A nanobody against Peptidase M52, side chain by side chain

The nanobody covers a short loop and its neighbouring helices on Peptidase M52, a hydrogen uptake protein from Spirochaetales. The surface has a hydrophobic centre of methionine and phenylalanine and a largely basic rim. Nothing here has been measured: both the structures and the effects on binding are computed.

Target: MADDVIGANGAVYINMDEGLKRMMNNPKFFAKMLGKFKTDNATLLADAIAAVQAGDQEKAKMAIHTLKGIAANLSLTELYKQTLEAEAQIKAGSLSPETQDSIEKCFAETIILVTKVIEQYAG

Starting nanobody: QLQLVESGGGLVQAGGSMRLSCAASGSGPTDTSGWHRQAPGKQRELVAAILGEDIFYDDSVKGRFTISRDNTKNTVYLQMNSLKVEDTAVYYCARSSAGSSGILYWGQGTQVTVSS

Predicted complex (target, then binder):
């Protein structure tokens, strides 16, 4: 069993046990998928926010929905929680400054914590 | 309930090829599919896995084994080429669920024996 990765305010940022089980209990497989998240999706939140600011609701909905799905698949629990809230707001036509600030900080911290897990499982 | 049945195992000469199939029946998660193997006296180890378009291979089989799936038949395959005596093991297919439980479902296993 692996301990959860805890981040700001004591929130669970990564459910390690769930993430490993989804990846067949293989740390290298989990690290590969986390690495792909960092490489392929580094700008995805910024793209969603820029789309909101540009009034492009469909692009914003698609980007945030994609980020939510990735967070779910990789057991990035706090990011999933915050993308769920951001998605609900975007669907309703807006994204509050408070939610934007919170999810931006959450995403940055998620990248830091994901990087540490990748380094732990580097083989 | 999800049930997994492996087939295609048996005896094969070193250097030969074999294809394993894992047919799934019933309802269950379709997230990650994988093949594990267990040699005598060793722990069960992941050989290959597929999740969406992403594929993982253990270093010991990379370049020799290919995992694939046919969603219309709910079946996952393991094509094993250039077989070595070291590949002798019971091969198990597995599936995992997304979400909080992370449950692994296992097949019964199929014996693969590679003779020199």
């Amino acid at each position: 069993m692996a301990d959860d990765v805890i981040g700001a305010n004591g929130a669970v940022y990564i459910n390690m046990d769930e993430g490993l089980k989804r990846m067949m209990n293989n740390p290298k497989f989990f690290a590969k998928m986390l690495g792909k998240f960092k490489t392929d999706n580094a700008t995805l939140l910024a793209d969603a926010i820029a789309a909101v600011q540009a009034g492009d609701q469909e692009k914003a909905k698609m980007a945030i929905h994609t980020l939510k799905g990735i967070a779910a698949n990789l057991s990035l629990t706090e990011l999933y929680k915050q993308t769920l809230e951001a998605e609900a707001q975007i669907k309703a036509g807006s994204l509050s400054p408070e939610t934007q600030d919170s999810i931006e900080k959450c995403f940055a911290e998620t990248i830091i914590l994901v990087t540490k897990v990748i380094e732990q499982y580097a083989g | 309930q999800l049930q997994l049945v492996e087939s295609g195992g048996g005896l094969v000469q070193a250097g030969g090829s074999m294809r394993l199939s894992c047919a799934a029946s019933g309802s269950g998660p379709t997230d990650t599919s994988g093949w594990h193997r267990q040699a005598p006296g060793k722990q069960r180890e992941l050989v290959a896995a597929i999740l969406g378009e992403d594929i993982f291979y253990d270093d010991s089989v990379k370049g020799r084994f290919t995992i694939s799936r046919d969603n219309t038949k709910n079946t996952v395959y393991l094509q094993m080429n250039s077989l070595k005596v070291e590949d002798t093991a019971v091969y198990y297919c597995a599936r995992s669920s997304a979400g909080s439980s992370g449950i692994l479902y296992w097949g019964q296993g199929t014996q693969v024996t590679v003779s020199s």

Numbering is sequential along each chain, with no antibody scheme. At the start, binder residues T32, H36, L46, A94 and L104 surround target M24, while binder T32, A49 and F56 meet target F29. Binder D31 and D54 form salt bridges with target R22 and K36, respectively. Each round modifies the reference, the best design so far, and is judged against it.

Round 1 makes the substitution G102P in CDR3, where the glycine only grazes target K21. Predicted binding is higher, and the variant becomes the reference. The proline lies against target E18, K21 and R22, and binder L104 also reaches K21. The ring probably supplies surface that glycine lacks while stiffening the loop.

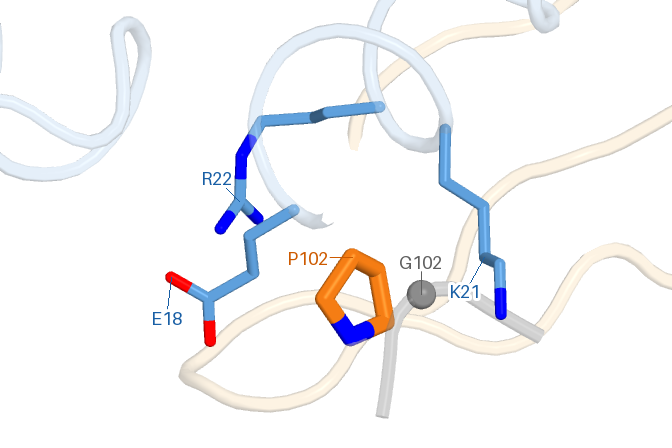
G102P beside target E18, K21 and R22, with the old side chain gray, the new one orange and target residues blue. Throughout, dashed lines are the polar contacts of just the one model drawn; the text goes by what most predictions agree on, which may be fewer bonds.

Round 2 pairs S33I in CDR1 with I55Q in CDR2. The serine brushes target M24, and the isoleucine backbone hydrogen-bonds to target K32. The modelled hold loosens, so the reference stands. The nanobody sits differently, and neither new residue keeps a steady contact. Either substitution could be behind the shift.

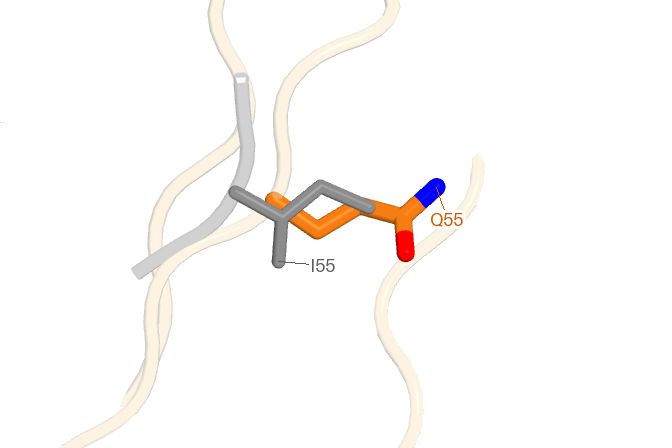
I55Q, with the old binder laid onto the new pose.

Round 3 combines A49W and F56H in CDR2. Both original residues touch target F29, and the phenylalanine also meets target N26 and K28. The variant shows a large loss of predicted affinity and is dropped. It cannot be placed reliably, so its contacts are unknown. Tryptophan may overfill the space beside F29, and histidine may be too polar a partner for that ring.

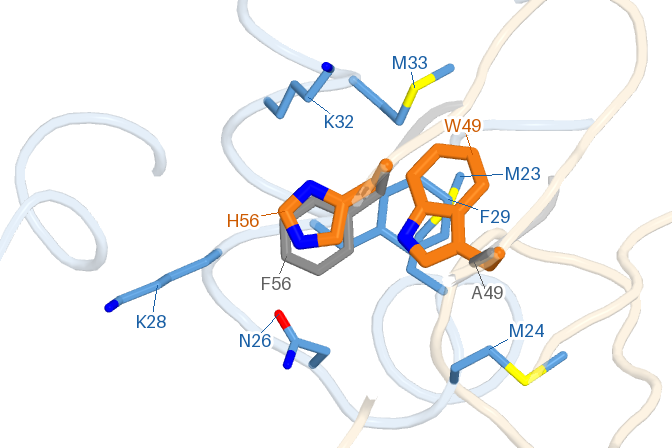
A49W and F56H laid onto the earlier pose, near target residues including N26, K28 and F29.

Round 4 changes CDR1 with D31V and T32S. In the current reference the aspartate only skims target R22, while the threonine hydrogen-bonds to that residue's backbone and touches target M24 and F29. The computed outcome is an improvement, and both are carried forward. Valine rests against target R22 and N73, and serine keeps the hydrogen bond and the F29 contact. Binder F56 gains target K32, and binder S96 bonds to the R22 backbone. Nonpolar contact along the arginine may be worth more than a loose charge pair, though the two substitutions are not separated.

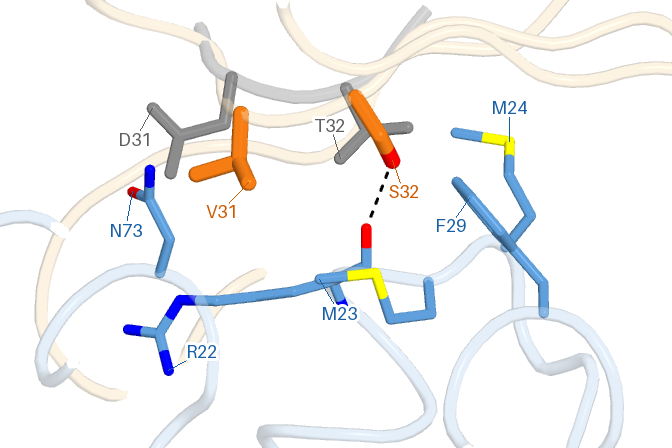
D31V and T32S with target R22, M23, M24, F29 and N73.

Round 5 tries S96A in CDR3, where the serine touches target R22 and hydrogen-bonds to its backbone. The nanobody is predicted to bind about as before, and the reference keeps serine. Alanine retains the contact without the bond, and binder S32 loses target F29. The hydroxyl apparently adds little.

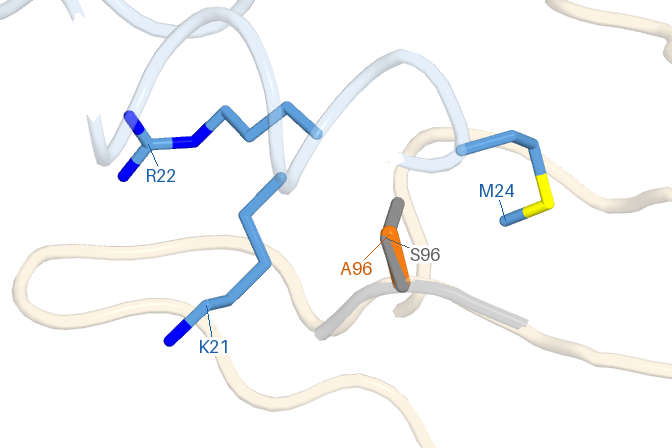
S96A with target K21, R22 and M24.

Round 6 brings L51M in CDR2 and S100P in CDR3. The leucine lies against target M23 and M33, and the serine is at the fringe of target E18 and R22. For this pair, modelled binding is higher, and both enter the reference. Methionine keeps the leucine's partners and extends to target N73, while proline scarcely meets R22. The longer side chain may fill its site better, the proline may steady the loop, or both.

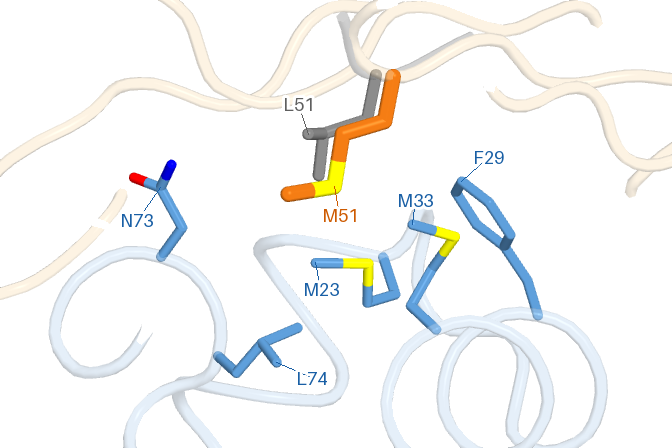
L51M with target M23, F29, M33, N73 and L74.

Round 7 introduces P102Y and L104D in CDR3, replacing the proline against target E18, K21 and R22 and the leucine against target M24. The predicted hold loosens sharply, and neither is kept. No dependable binding arrangement emerges. A carboxylate beside methionine is probably costly, and tyrosine gives up the proline's backbone restraint.

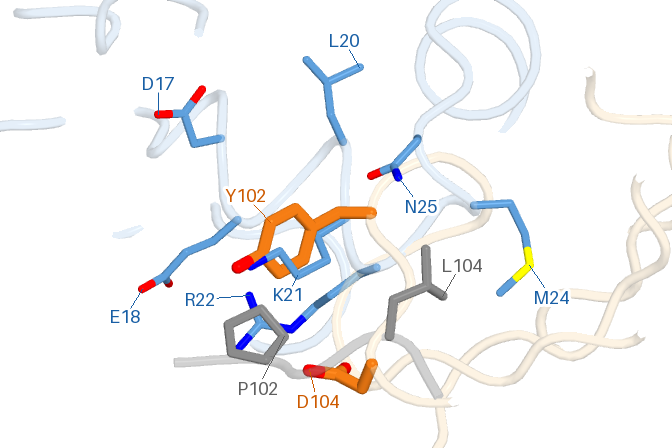
P102Y and L104D laid onto the earlier pose, near target residues including E18, K21, R22 and M24.

Round 8 tests D54Y in CDR2 with P102W. The aspartate touches target M33 and forms a salt bridge with target K36, and the proline covers target E18, K21 and R22. Predicted affinity takes a large loss, leaving the reference in place. Both aromatics keep those neighbours, and tyrosine adds a hydrogen bond to target D40. However, the salt bridge goes, binder V31 loses target R22, and binder F56 loses target K32. The missing charge or the added bulk could be responsible.

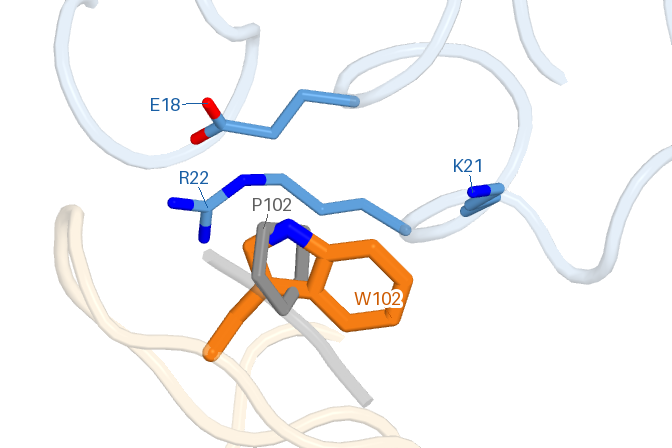
P102W with target E18, K21 and R22.

Round 9 makes V31E and L104F, where valine contacts target R22 and N73 and leucine contacts target M24. The result is a decline in computed binding, and the pair is set aside. Glutamate forms a salt bridge with R22, and phenylalanine spreads over target K21, M24 and N25. Binder A49 and S96 also gain contacts, but binder S32, M51 and F56 lose target F29, M33 and K32, respectively. The new interactions seem not to repay the disturbed packing.

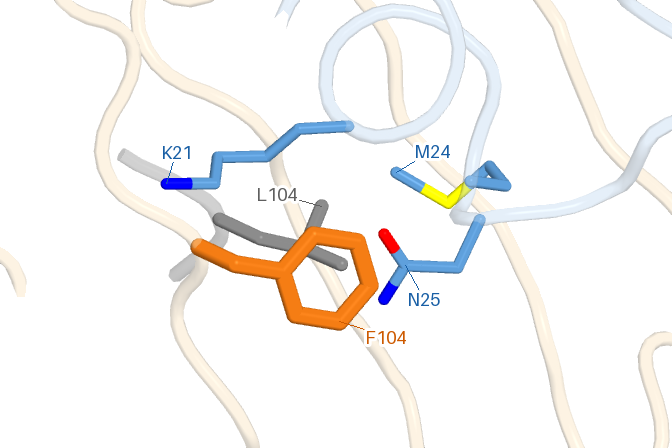
L104F with target K21, M24 and N25.

Round 10 repeats S96A on the updated reference, again removing the hydroxyl bonded to the backbone of target R22. The nanobody is expected to bind about as readily as before, and serine stays. Alanine still touches R22, supporting the view that this bond is dispensable.

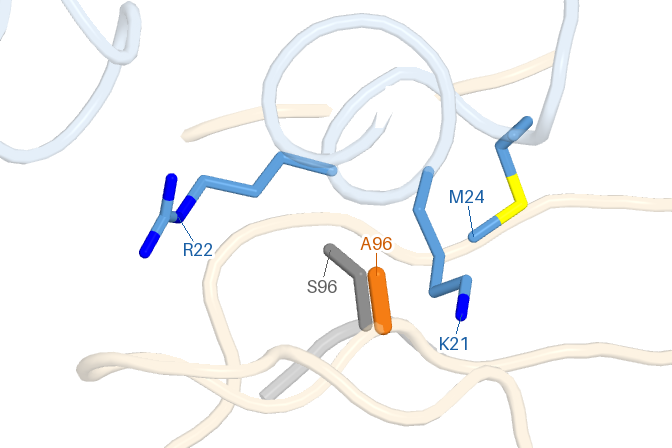
S96A beside target K21, R22 and M24.

Round 11 puts S96E and S101K into CDR3. The first serine bonds to the backbone of target R22, and the second grazes target E18. Predicted binding is lower, so the reference is unchanged. Glutamate trades the hydrogen bond for a salt bridge with R22, lysine only skims that arginine, and the backbone of binder P100 bonds to it. Meanwhile binder V31 loses target R22 and N73, and binder S32 loses target F29. A longer side chain at 96 may unseat CDR1.

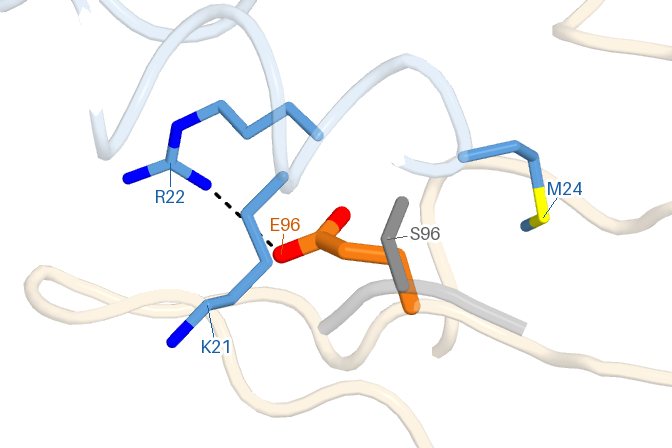
S96E with target K21, R22 and M24.

Round 12 combines F56R and S96Y. The phenylalanine lies across target N26, K28, F29 and K32, and the serine sits against target R22. The modelled hold weakens greatly, and the variant is discarded. With no trustworthy placement, the reason is conjecture: arginine would face target lysines, and tyrosine may crowd R22.

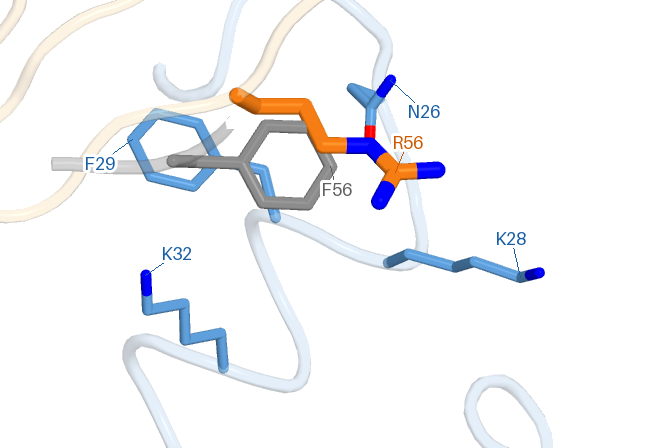
F56R with target N26, K28, F29 and K32.

Round 13 makes I103L at a CDR3 position in glancing contact with target K21. Predicted affinity is roughly level, and isoleucine is retained. Leucine is just as peripheral, which probably explains the indifference, although binder D54 loses its packing against target K36.

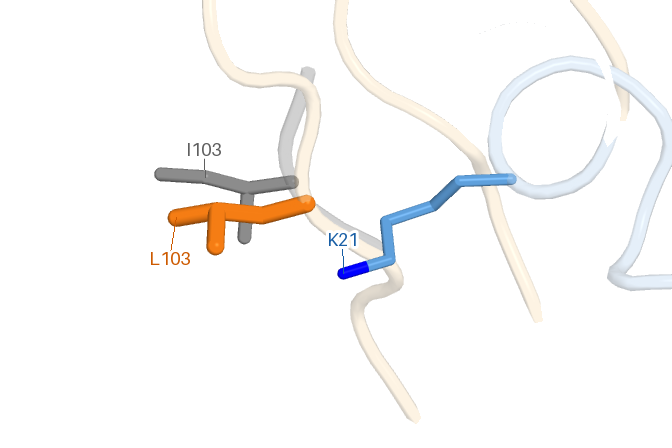
I103L with target K21.

Round 14 changes adjacent CDR3 residues with R95W and S96Q. The arginine hardly reaches target M24, and the serine bonds to the backbone of target R22. The computed outcome is a steep decline, and neither is adopted. Tryptophan remains marginal to M24, and glutamine touches R22 without the bond. Binder V31 and S32 lose the same contacts as in round 11, again suggesting crowding at 96, though tryptophan could also distort the base of the loop.

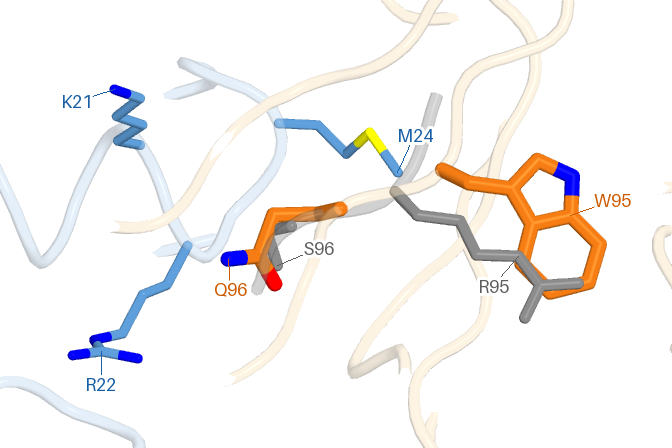
R95W and S96Q with target K21, R22 and M24.

Round 15 places V31Q and G34M in CDR1, where valine meets target R22 and N73 and glycine brushes target M24. The nanobody is predicted to bind far less readily, and the reference stands. Its position on the target is uncertain. There may be no room for methionine at 34, and glutamine may be a poor replacement for valine's compact nonpolar surface.

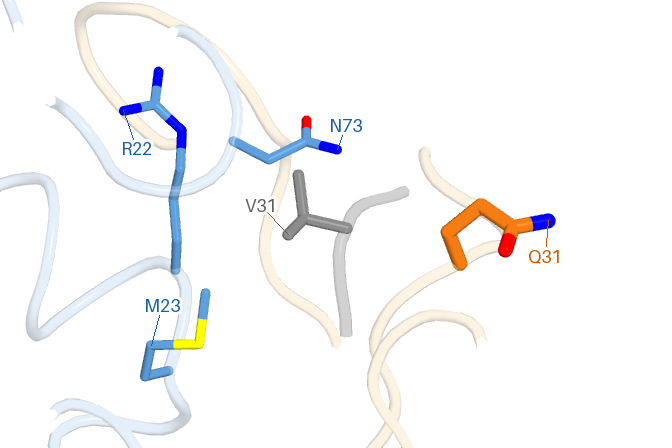
V31Q laid onto the earlier pose, with target R22, M23 and N73.

Round 16 pairs I55T with S101P. In this reference the isoleucine only skims target K32, as the serine does target E18. For this pair, predicted binding is higher, and both are kept. The threonine backbone hydrogen-bonds to K32, while proline stays at the edge of E18. A backbone hydrogen bond to target R22 passes from binder G99 to A98. Since the new bonds use the binder's main chain, the benefit plausibly comes from loop shape, through either substitution or both.

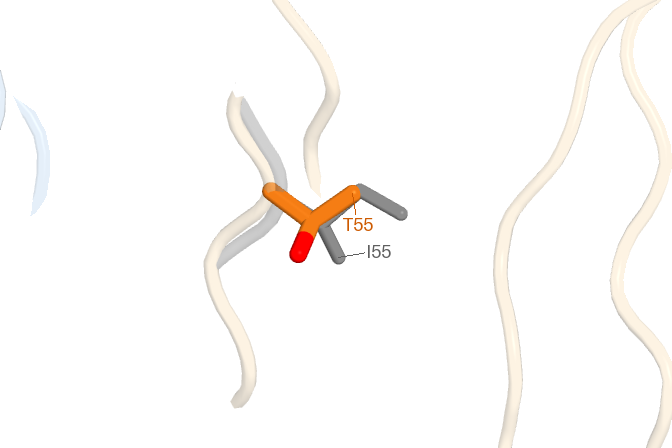
Close-up of I55T.

This last reference is the best design of the series. It carries D31V, T32S, L51M, I55T, S100P, S101P and G102P, ranks far above the start in predicted binding, and has a confidently modelled interface.

Final nanobody: QLQLVESGGGLVQAGGSMRLSCAASGSGPTVSSGWHRQAPGKQRELVAAIMGEDTFYDDSVKGRFTISRDNTKNTVYLQMNSLKVEDTAVYYCARSSAGPPPILYWGQGTQVTVSS

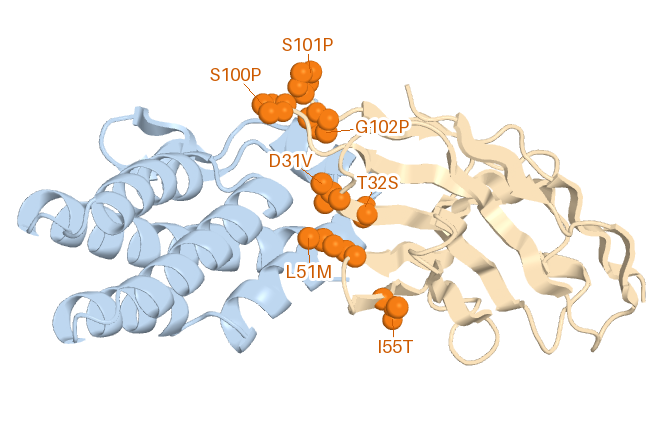
The whole final complex, with the target pale blue, the binder pale orange and side chains that differ from the start as orange spheres.

The predictions favor a binder that encloses target M24 with H36, L46, A94 and L104 and meets target F29 with a small residue at 49 and phenylalanine at 56. Alongside, they favor methionine at 51 to span target M23, M33 and N73, and aspartate at 54 opposite target K36. Around target R22 the preference is for compact side chains: valine at 31, serine at 32, serine or alanine at 96, and proline at 102. That proline is the only gain shown by a lone substitution, while threonine at 55 and the prolines at 100 and 101 belong to favorable pairs and may help by shaping their loops.

The predictions disfavor added bulk at binder positions 34, 49, 96 and 102, charge at 56 or 104, and salt bridges to target R22 that come at the cost of neighbouring packing. These warnings all rest on paired substitutions, so the overall pattern is firmer than the verdict on any one residue.